The target is a DUF1851 domain-containing protein from Pseudomonas.

Target sequence: MLHVFFKYVVEKHGTPDKSTPLNSHELQNIRQVFPENLVGFYQEYGRCVLRQGRLQMCHPMDLQKILKLVLKSDSDISHENSYAFAYFSFGDIYFYNNRYGCGSIELLTGKIFNNDLTSSAETSPLIGHTVFMPFSLSDESLDLTDHLGKALFKKATNKYGELNIGECFGFVPALGLGGEIRY

Starting nanobody, numbered sequentially along its chain: QVQLQESGGGLVQAGGSLRLSCAVSGSTIDNYMMGWYRQAPGKQREFVASIVPGGGTDYRDSVKGRFTISRDNAKNTVYLQMNSLKPEDTAVYYCNAFPLDIDRDAGSWGYWGQGTQVTVSS

Backbone model:
């Protein structure tokens, strides 16, 4: 059943541009690791492209290898308890941890953003609502800018075409793994 | 700077009614999913009701049909009308504003009011 927040998101931003249902095994996987509000979204839309490609829903196994590599360097966040559910058109990954709630990885810089790591959100009635974060972002926040301050998403779409399920505009995802930073 | 101020709590007999208000300053309620939560002594804070700008609502099962969340954009205020009150509704009631269009770097998990006590006696 679709949560009222996601009904609002769909009303405001439209239904997914493209979607592919999860199979029964994939749905069982997400029930084990995600809050019910997010499970409801997966049941309705599956893997999908949102906001003309600015955001995509993925199955956690789609990005688990990358997530594990990036989170290995962070002593406070276990990659075994963190599960990707969405990503930004330029590759930032949104993940849920049942202790800390939703966080993100900015792959260009390797920065990890999440709840205050000195406190736990595990007893908060809002821990499951933290997954709403990427869906709450403005179009400007779901974008990058060039050296002149001009938005990149429409330029990339015009140059490379609309994103399909499982695609993002390319960059090197080695940031945050102890390697060199690439721009 | 967003601030939430609850009011309207008090002592009421079982079967009675109260109307809680949450006045919001520093932003428009149209930017938030507004909600009411409650916490009884020794228990965790629990969801009661929420409302999105389009008017969609959600309720905890135990309050459906008795409680109504509403919003008044002109007053920038959210209400919780509580009817047919029961002793188990006794709690501190908190207003919450969950942002709907934020910069990820803001670190916002929502804003809370200070709470208003509701006490329902037999």

Every structure and outcome here is a prediction, and nothing has been measured.

## Design 1

We begin with three replacements in the binder: P53Q, N96D and L100I. In the starting parent, P53 rests on target Y8, N96 on target L126, and L100 on target F5 and Y8.

The design ranks worse. Isoleucine keeps both aromatic partners, but Q53 and D96 only graze the target, so lost packing is a plausible cause.

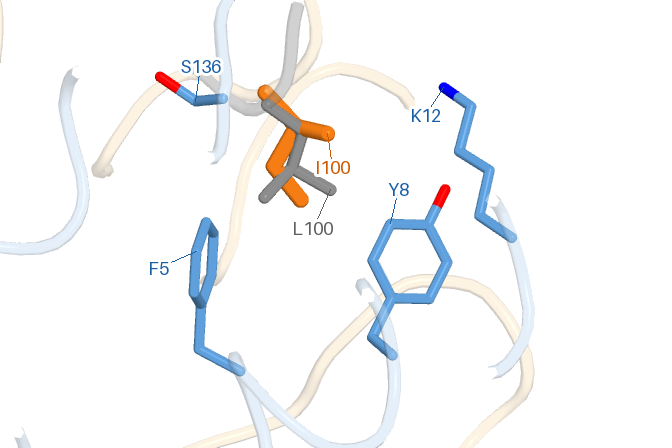
L100I beside target F5 and Y8, with the old side chain gray, the new one orange and target residues blue. These views use one predicted model apiece and draw its polar contacts as dashes; the description keeps to bonds found in a majority of the models.

## Design 2

Next come M33L, D101R and W109Y. M33 lies against target F5 and F132, D101 bonds with target K12, S136 and S138, and W109 contacts target N115 and T130.

Predicted binding is about unchanged, so we keep the parent. L33 loosens its hold, but R101 finds a salt bridge to target E140, and Y109 meets target N115 and M133. Gains may offset losses.

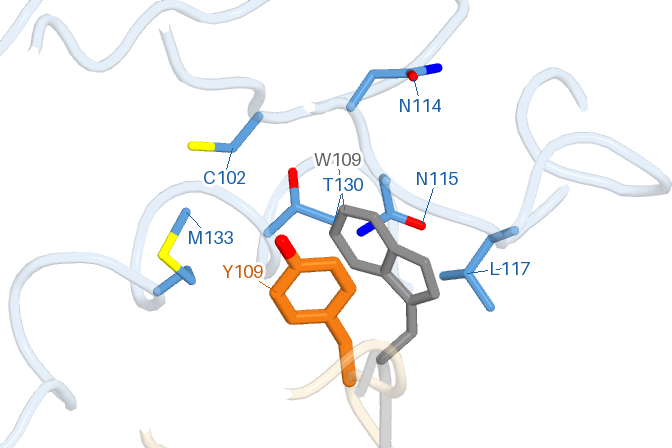
W109Y among target N115, T130 and M133.

## Design 3

Now take G54S, N96A and I102V. G54 skims target Y8, N96 leans on target L126, and I102 packs and hydrogen-bonds with target S136.

This scores level with the parent, which stays. S54 hydrogen-bonds to target E11 and V102 adds backbone bonds, perhaps making up for the contact that the short A96 gives up.

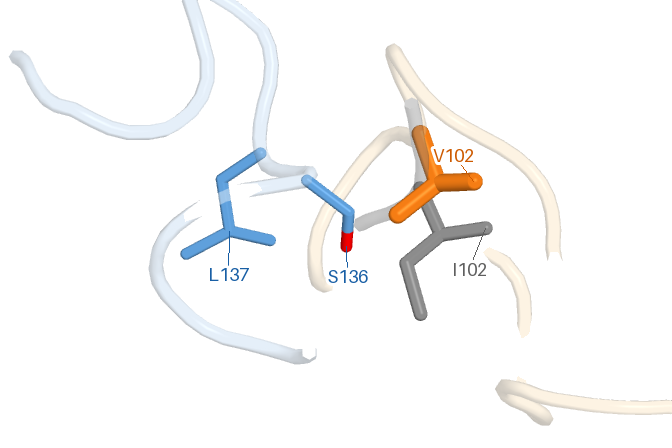
I102V next to target S136 and L137.

## Design 4

Here I102V comes with D103E and D105E, all in CDR3. I102 holds target S136, D103 brushes target L137 and S141, and D105 has no lasting partner.

The ranking hardly moves, and nothing is kept. E103 hydrogen-bonds to target S138 while V102 loses its grip, which looks like an even trade.

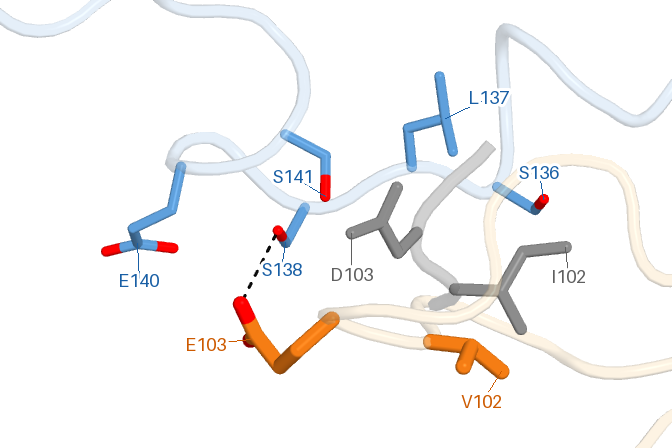
I102V and D103E along target S136, S138 and S141.

## Design 5

Consider P53F, L100M and D101G. P53 and L100 both sit against target Y8, L100 also meets target F5, and D101 bonds with target K12, S136 and S138.

These replacements are predicted to impair binding severely. The binder cannot be placed reliably, so contacts offer no explanation. Crowding at 53 or a floppier CDR3 would only be guesses.

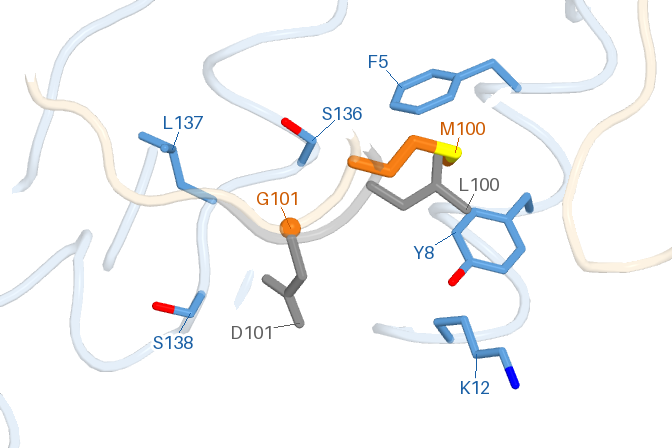
L100M and D101G with target F5, Y8, K12 and S136.

## Design 6

What about D105N and G110F? Neither old residue makes a consistent contact with the target.

The pair is predicted to stabilize the complex, and this becomes our parent. F110 settles on target L126, while N105 remains free. Binder R45 also gains contact with target E122, and binder R104 with target S141. Covering a leucine with an aromatic ring is the likelier benefit, though the two replacements are not tested separately.

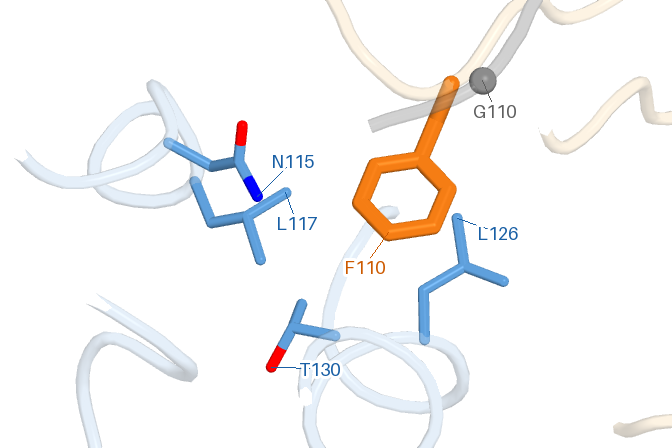
G110F near target L117, L126 and T130.

## Design 7

We turn to D103K and G107S. D103 lightly touches target L137, S138 and S141, and G107 has no regular partner.

The design ranks alongside the parent and is set aside. Both new residues stay at the fringe. Nearby packing grows, but binder P99 loses its backbone bond to target S136, possibly cancelling the gain.

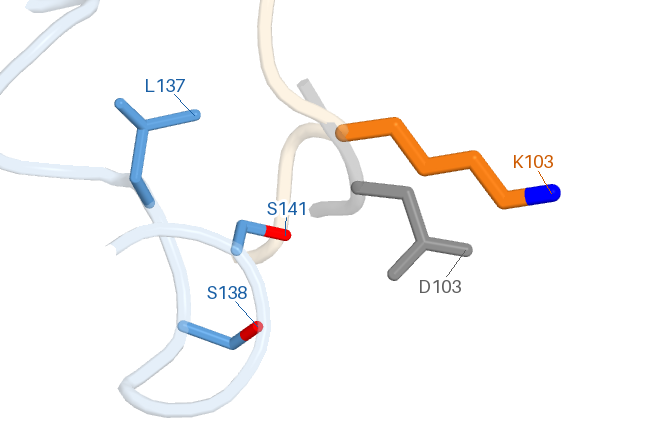
D103K beside target L137, S138 and S141.

## Design 8

Now we have G56D and D103S. Both old residues are peripheral, G56 near target V4 and D103 near target L137, S138 and S141.

Expected binding is much the same, and the parent stands. D56 packs against V4 but approaches the negative target E11, so repulsion may offset the packing. S103 remains marginal.

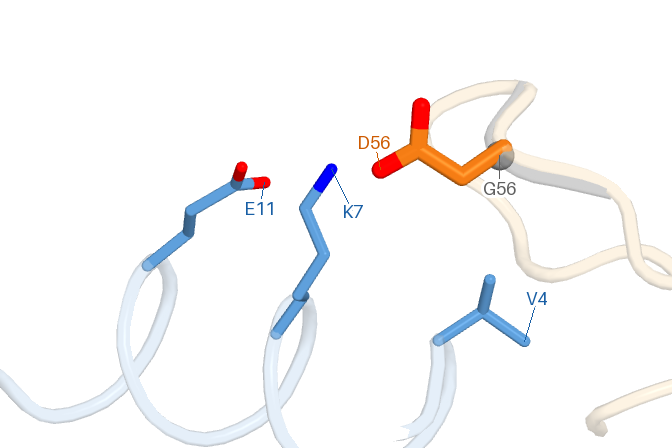
G56D with target V4, K7 and E11.

## Design 9

The next pair is G56S and N96K. In this parent, G56 just reaches target V4, and N96 only skims target L126.

It scores below the parent. S56 changes little, and K96 forms a salt bridge with target E122. However, binder Y37 and R45 both come off target P125, and R45 also leaves E122. The new charge pair may cost more in framework packing than it returns.

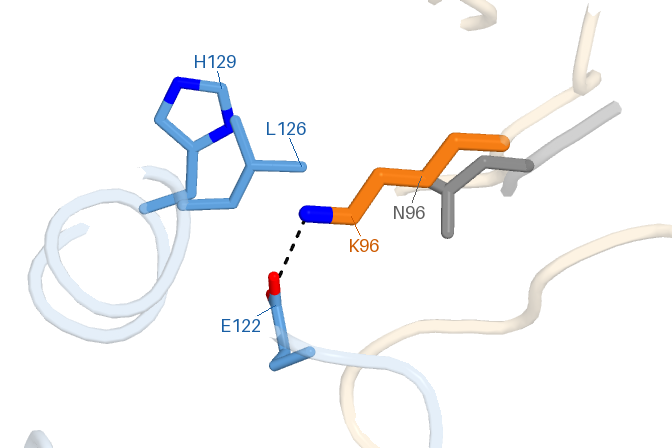
N96K among target E122, L126 and H129.

## Design 10

Look now at G54D, G56E and R104S. The glycines make little or no contact, while R104 packs and hydrogen-bonds with target S141.

We expect a weaker binder here. D54 reaches target Y8 but sits near the like-charged target E11, E56 hardly engages, and S104 loses the arginine's bonds. Repulsion and lost anchoring could both contribute.

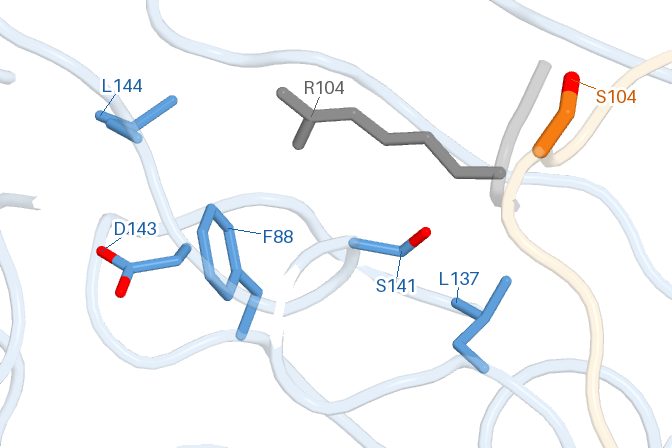
R104S near target F88, L137 and S141.

## Design 11

This design carries T57I, D103N and F110Y. T57 brushes target V4, D103 lies loosely by target S138, and F110 covers target L126.

It roughly ties with the parent, which we retain. I57 stays peripheral, and N103 hydrogen-bonds to S138 while binder D101 loses a backbone bond. Y110 still covers L126, suggesting that either ring can serve.

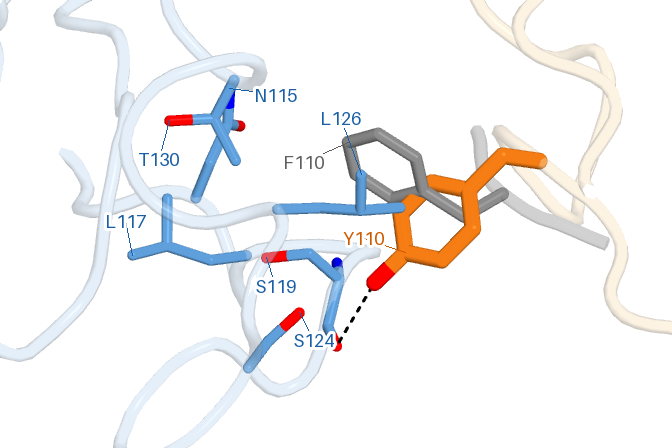
F110Y beside target L117, L126 and T130.

## Design 12

D103K and G107S return, now with P99D. The backbone of P99 hydrogen-bonds to target S136, D103 grazes the target around S138, and G107 is unengaged.

This ranks better, and all three carry forward. Design 7 differs only in lacking P99D, which points to that replacement, at least in this company. Yet the new residues scarcely meet the target, so the contacts don't explain the gain. Removing proline may let CDR3 settle differently.

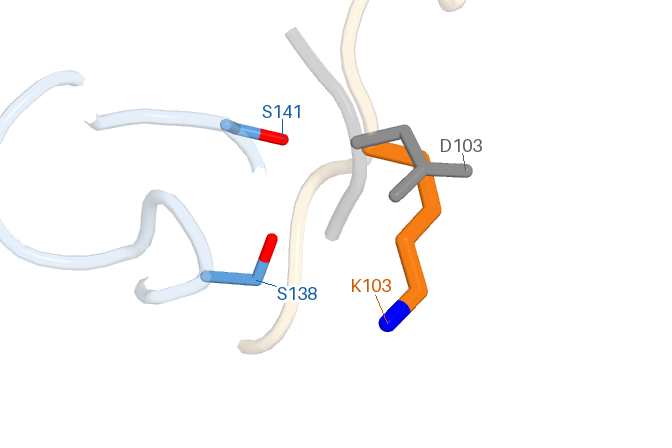
D103K next to target S138 and S141.

## Design 13

Next are L100M and W109Y. L100 rests on target F5 and Y8, and W109 now lies on target M133.

No real change in binding is predicted, and the parent remains. Both new side chains keep the same partners, so these positions appear to tolerate similar hydrophobic or aromatic residues.

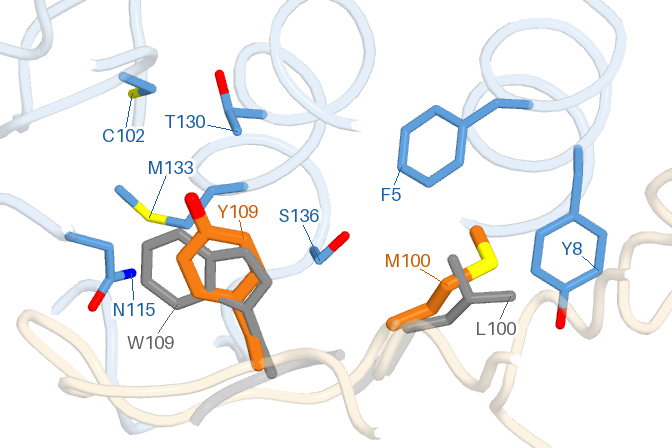
L100M and W109Y with target F5, Y8 and M133.

## Design 14

Take D101A, W109N and F110I. D101 shares a backbone bond with target S136, W109 contacts target M133, and F110 spans target L117, T123 and L126.

Together they are predicted to destabilize the complex. A101 disengages and N109 keeps only glancing contacts, though I110 still reaches L117 and L126. Losing aromatic surface and the backbone bond probably matters, but we cannot divide the blame.

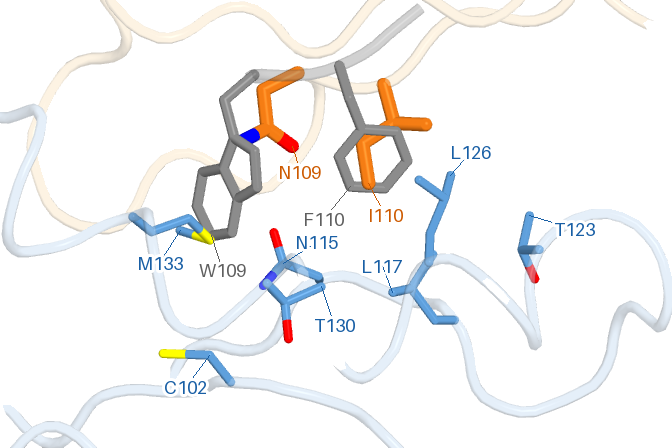
F110I and W109N among target L117, L126 and M133.

## Design 15

Now consider M33E, D101N and W109Y. M33 sits against target F5 and F132, D101 bonds to the backbone of target S136, and W109 leans on target M133.

The combination is predicted to improve binding and becomes the parent. E33 keeps F5 and hydrogen-bonds to target H129, N101 preserves the backbone bond, and Y109 adds target N115. Glutamate may suit this spot because its stem can pack while its tip meets the histidine, although its effect is not isolated.

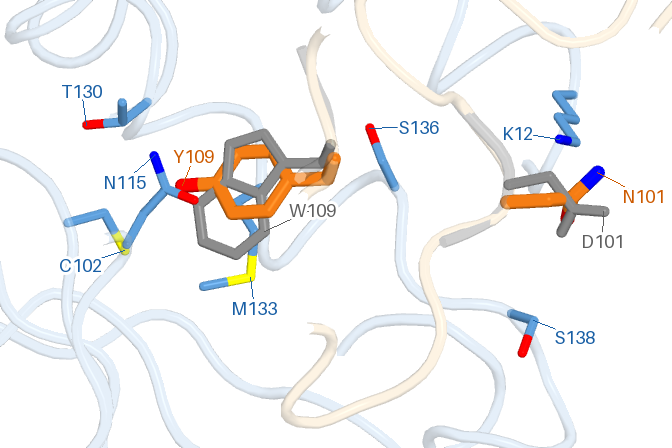
W109Y and D101N with target N115, M133 and S136.

## Design 16

Here we have I102P and K103G. I102 contacts target M133, S136 and L137 and makes backbone bonds to target S136, S138 and S141. K103 only brushes L137 and S141.

The design scores above the parent and replaces it. P102 retains M133 and L137 but gives up those bonds, G103 touches lightly, and binder L100 gains a backbone bond to S136. A rigid proline beside a flexible glycine may favor a turn that fits this surface.

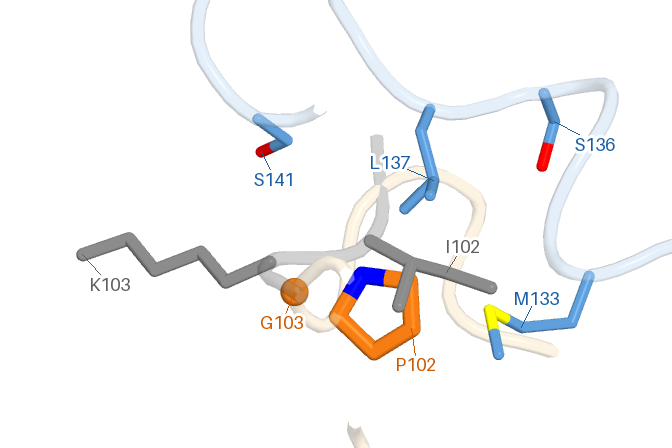
I102P and K103G beside target M133, S136 and L137.

## Design 17

We come to E33L, N105G and S107G. E33 contacts target F5 and hydrogen-bonds to target H129. N105 now bonds to target D92 and S104 and rests on target F113, while S107 pairs backbones with target D116.

This ranks far worse, so the parent stays. L33 shifts to target F132, the hydrogen bonds at all three positions disappear, and the binder's framework lets go of target A121 and E122. Leucine at 33 is tolerated in design 2, so the likelier trouble is the loss of polar contacts acquired since then, perhaps with excess loop flexibility.

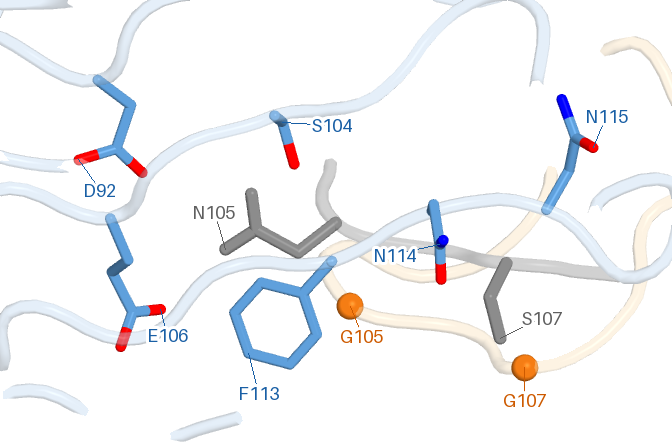
S107G and N105G near target D92, S104 and F113.

## What the predictions favor

Design 16 is the best overall, ranking far better than the start, with a confidently predicted interface. It carries M33E, P99D, D101N, I102P, D103G, D105N, G107S, W109Y and G110F.

Its sequence: QVQLQESGGGLVQAGGSLRLSCAVSGSTIDNYEMGWYRQAPGKQREFVASIVPGGGTDYRDSVKGRFTISRDNAKNTVYLQMNSLKPEDTAVYYCNAFDLNPGRNASSYFYWGQGTQVTVSS

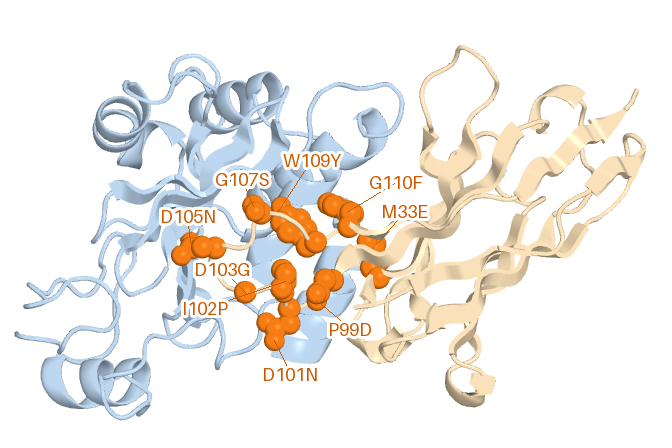
The final complex, with the target pale blue, the binder pale orange and side chains that differ from the start as orange spheres.

So what does this target want? The predictions favor hydrophobic cover for its helices. Binder V52, P53, F98 and L100 gather around target F5 and Y8. Aromatic binder residues Y37, F110 and W112 surround target L126, and binder P102 and Y109 cover target M133.

Around that packing, they favor well-placed polar groups: binder E33 for target H129, N101 for target S138 and S141, and R104 and N105 for target D92. Within CDR3, they prefer aspartate over proline at 99, and proline followed by glycine at 102 and 103.

The cautions come from combined replacements, so hold them loosely. The predictions argue against stripping the rings from binder 109 and 110, putting charge at 96, clustering acids near target E11, and trading the bonded side chains at binder 104 and 105 for tiny ones.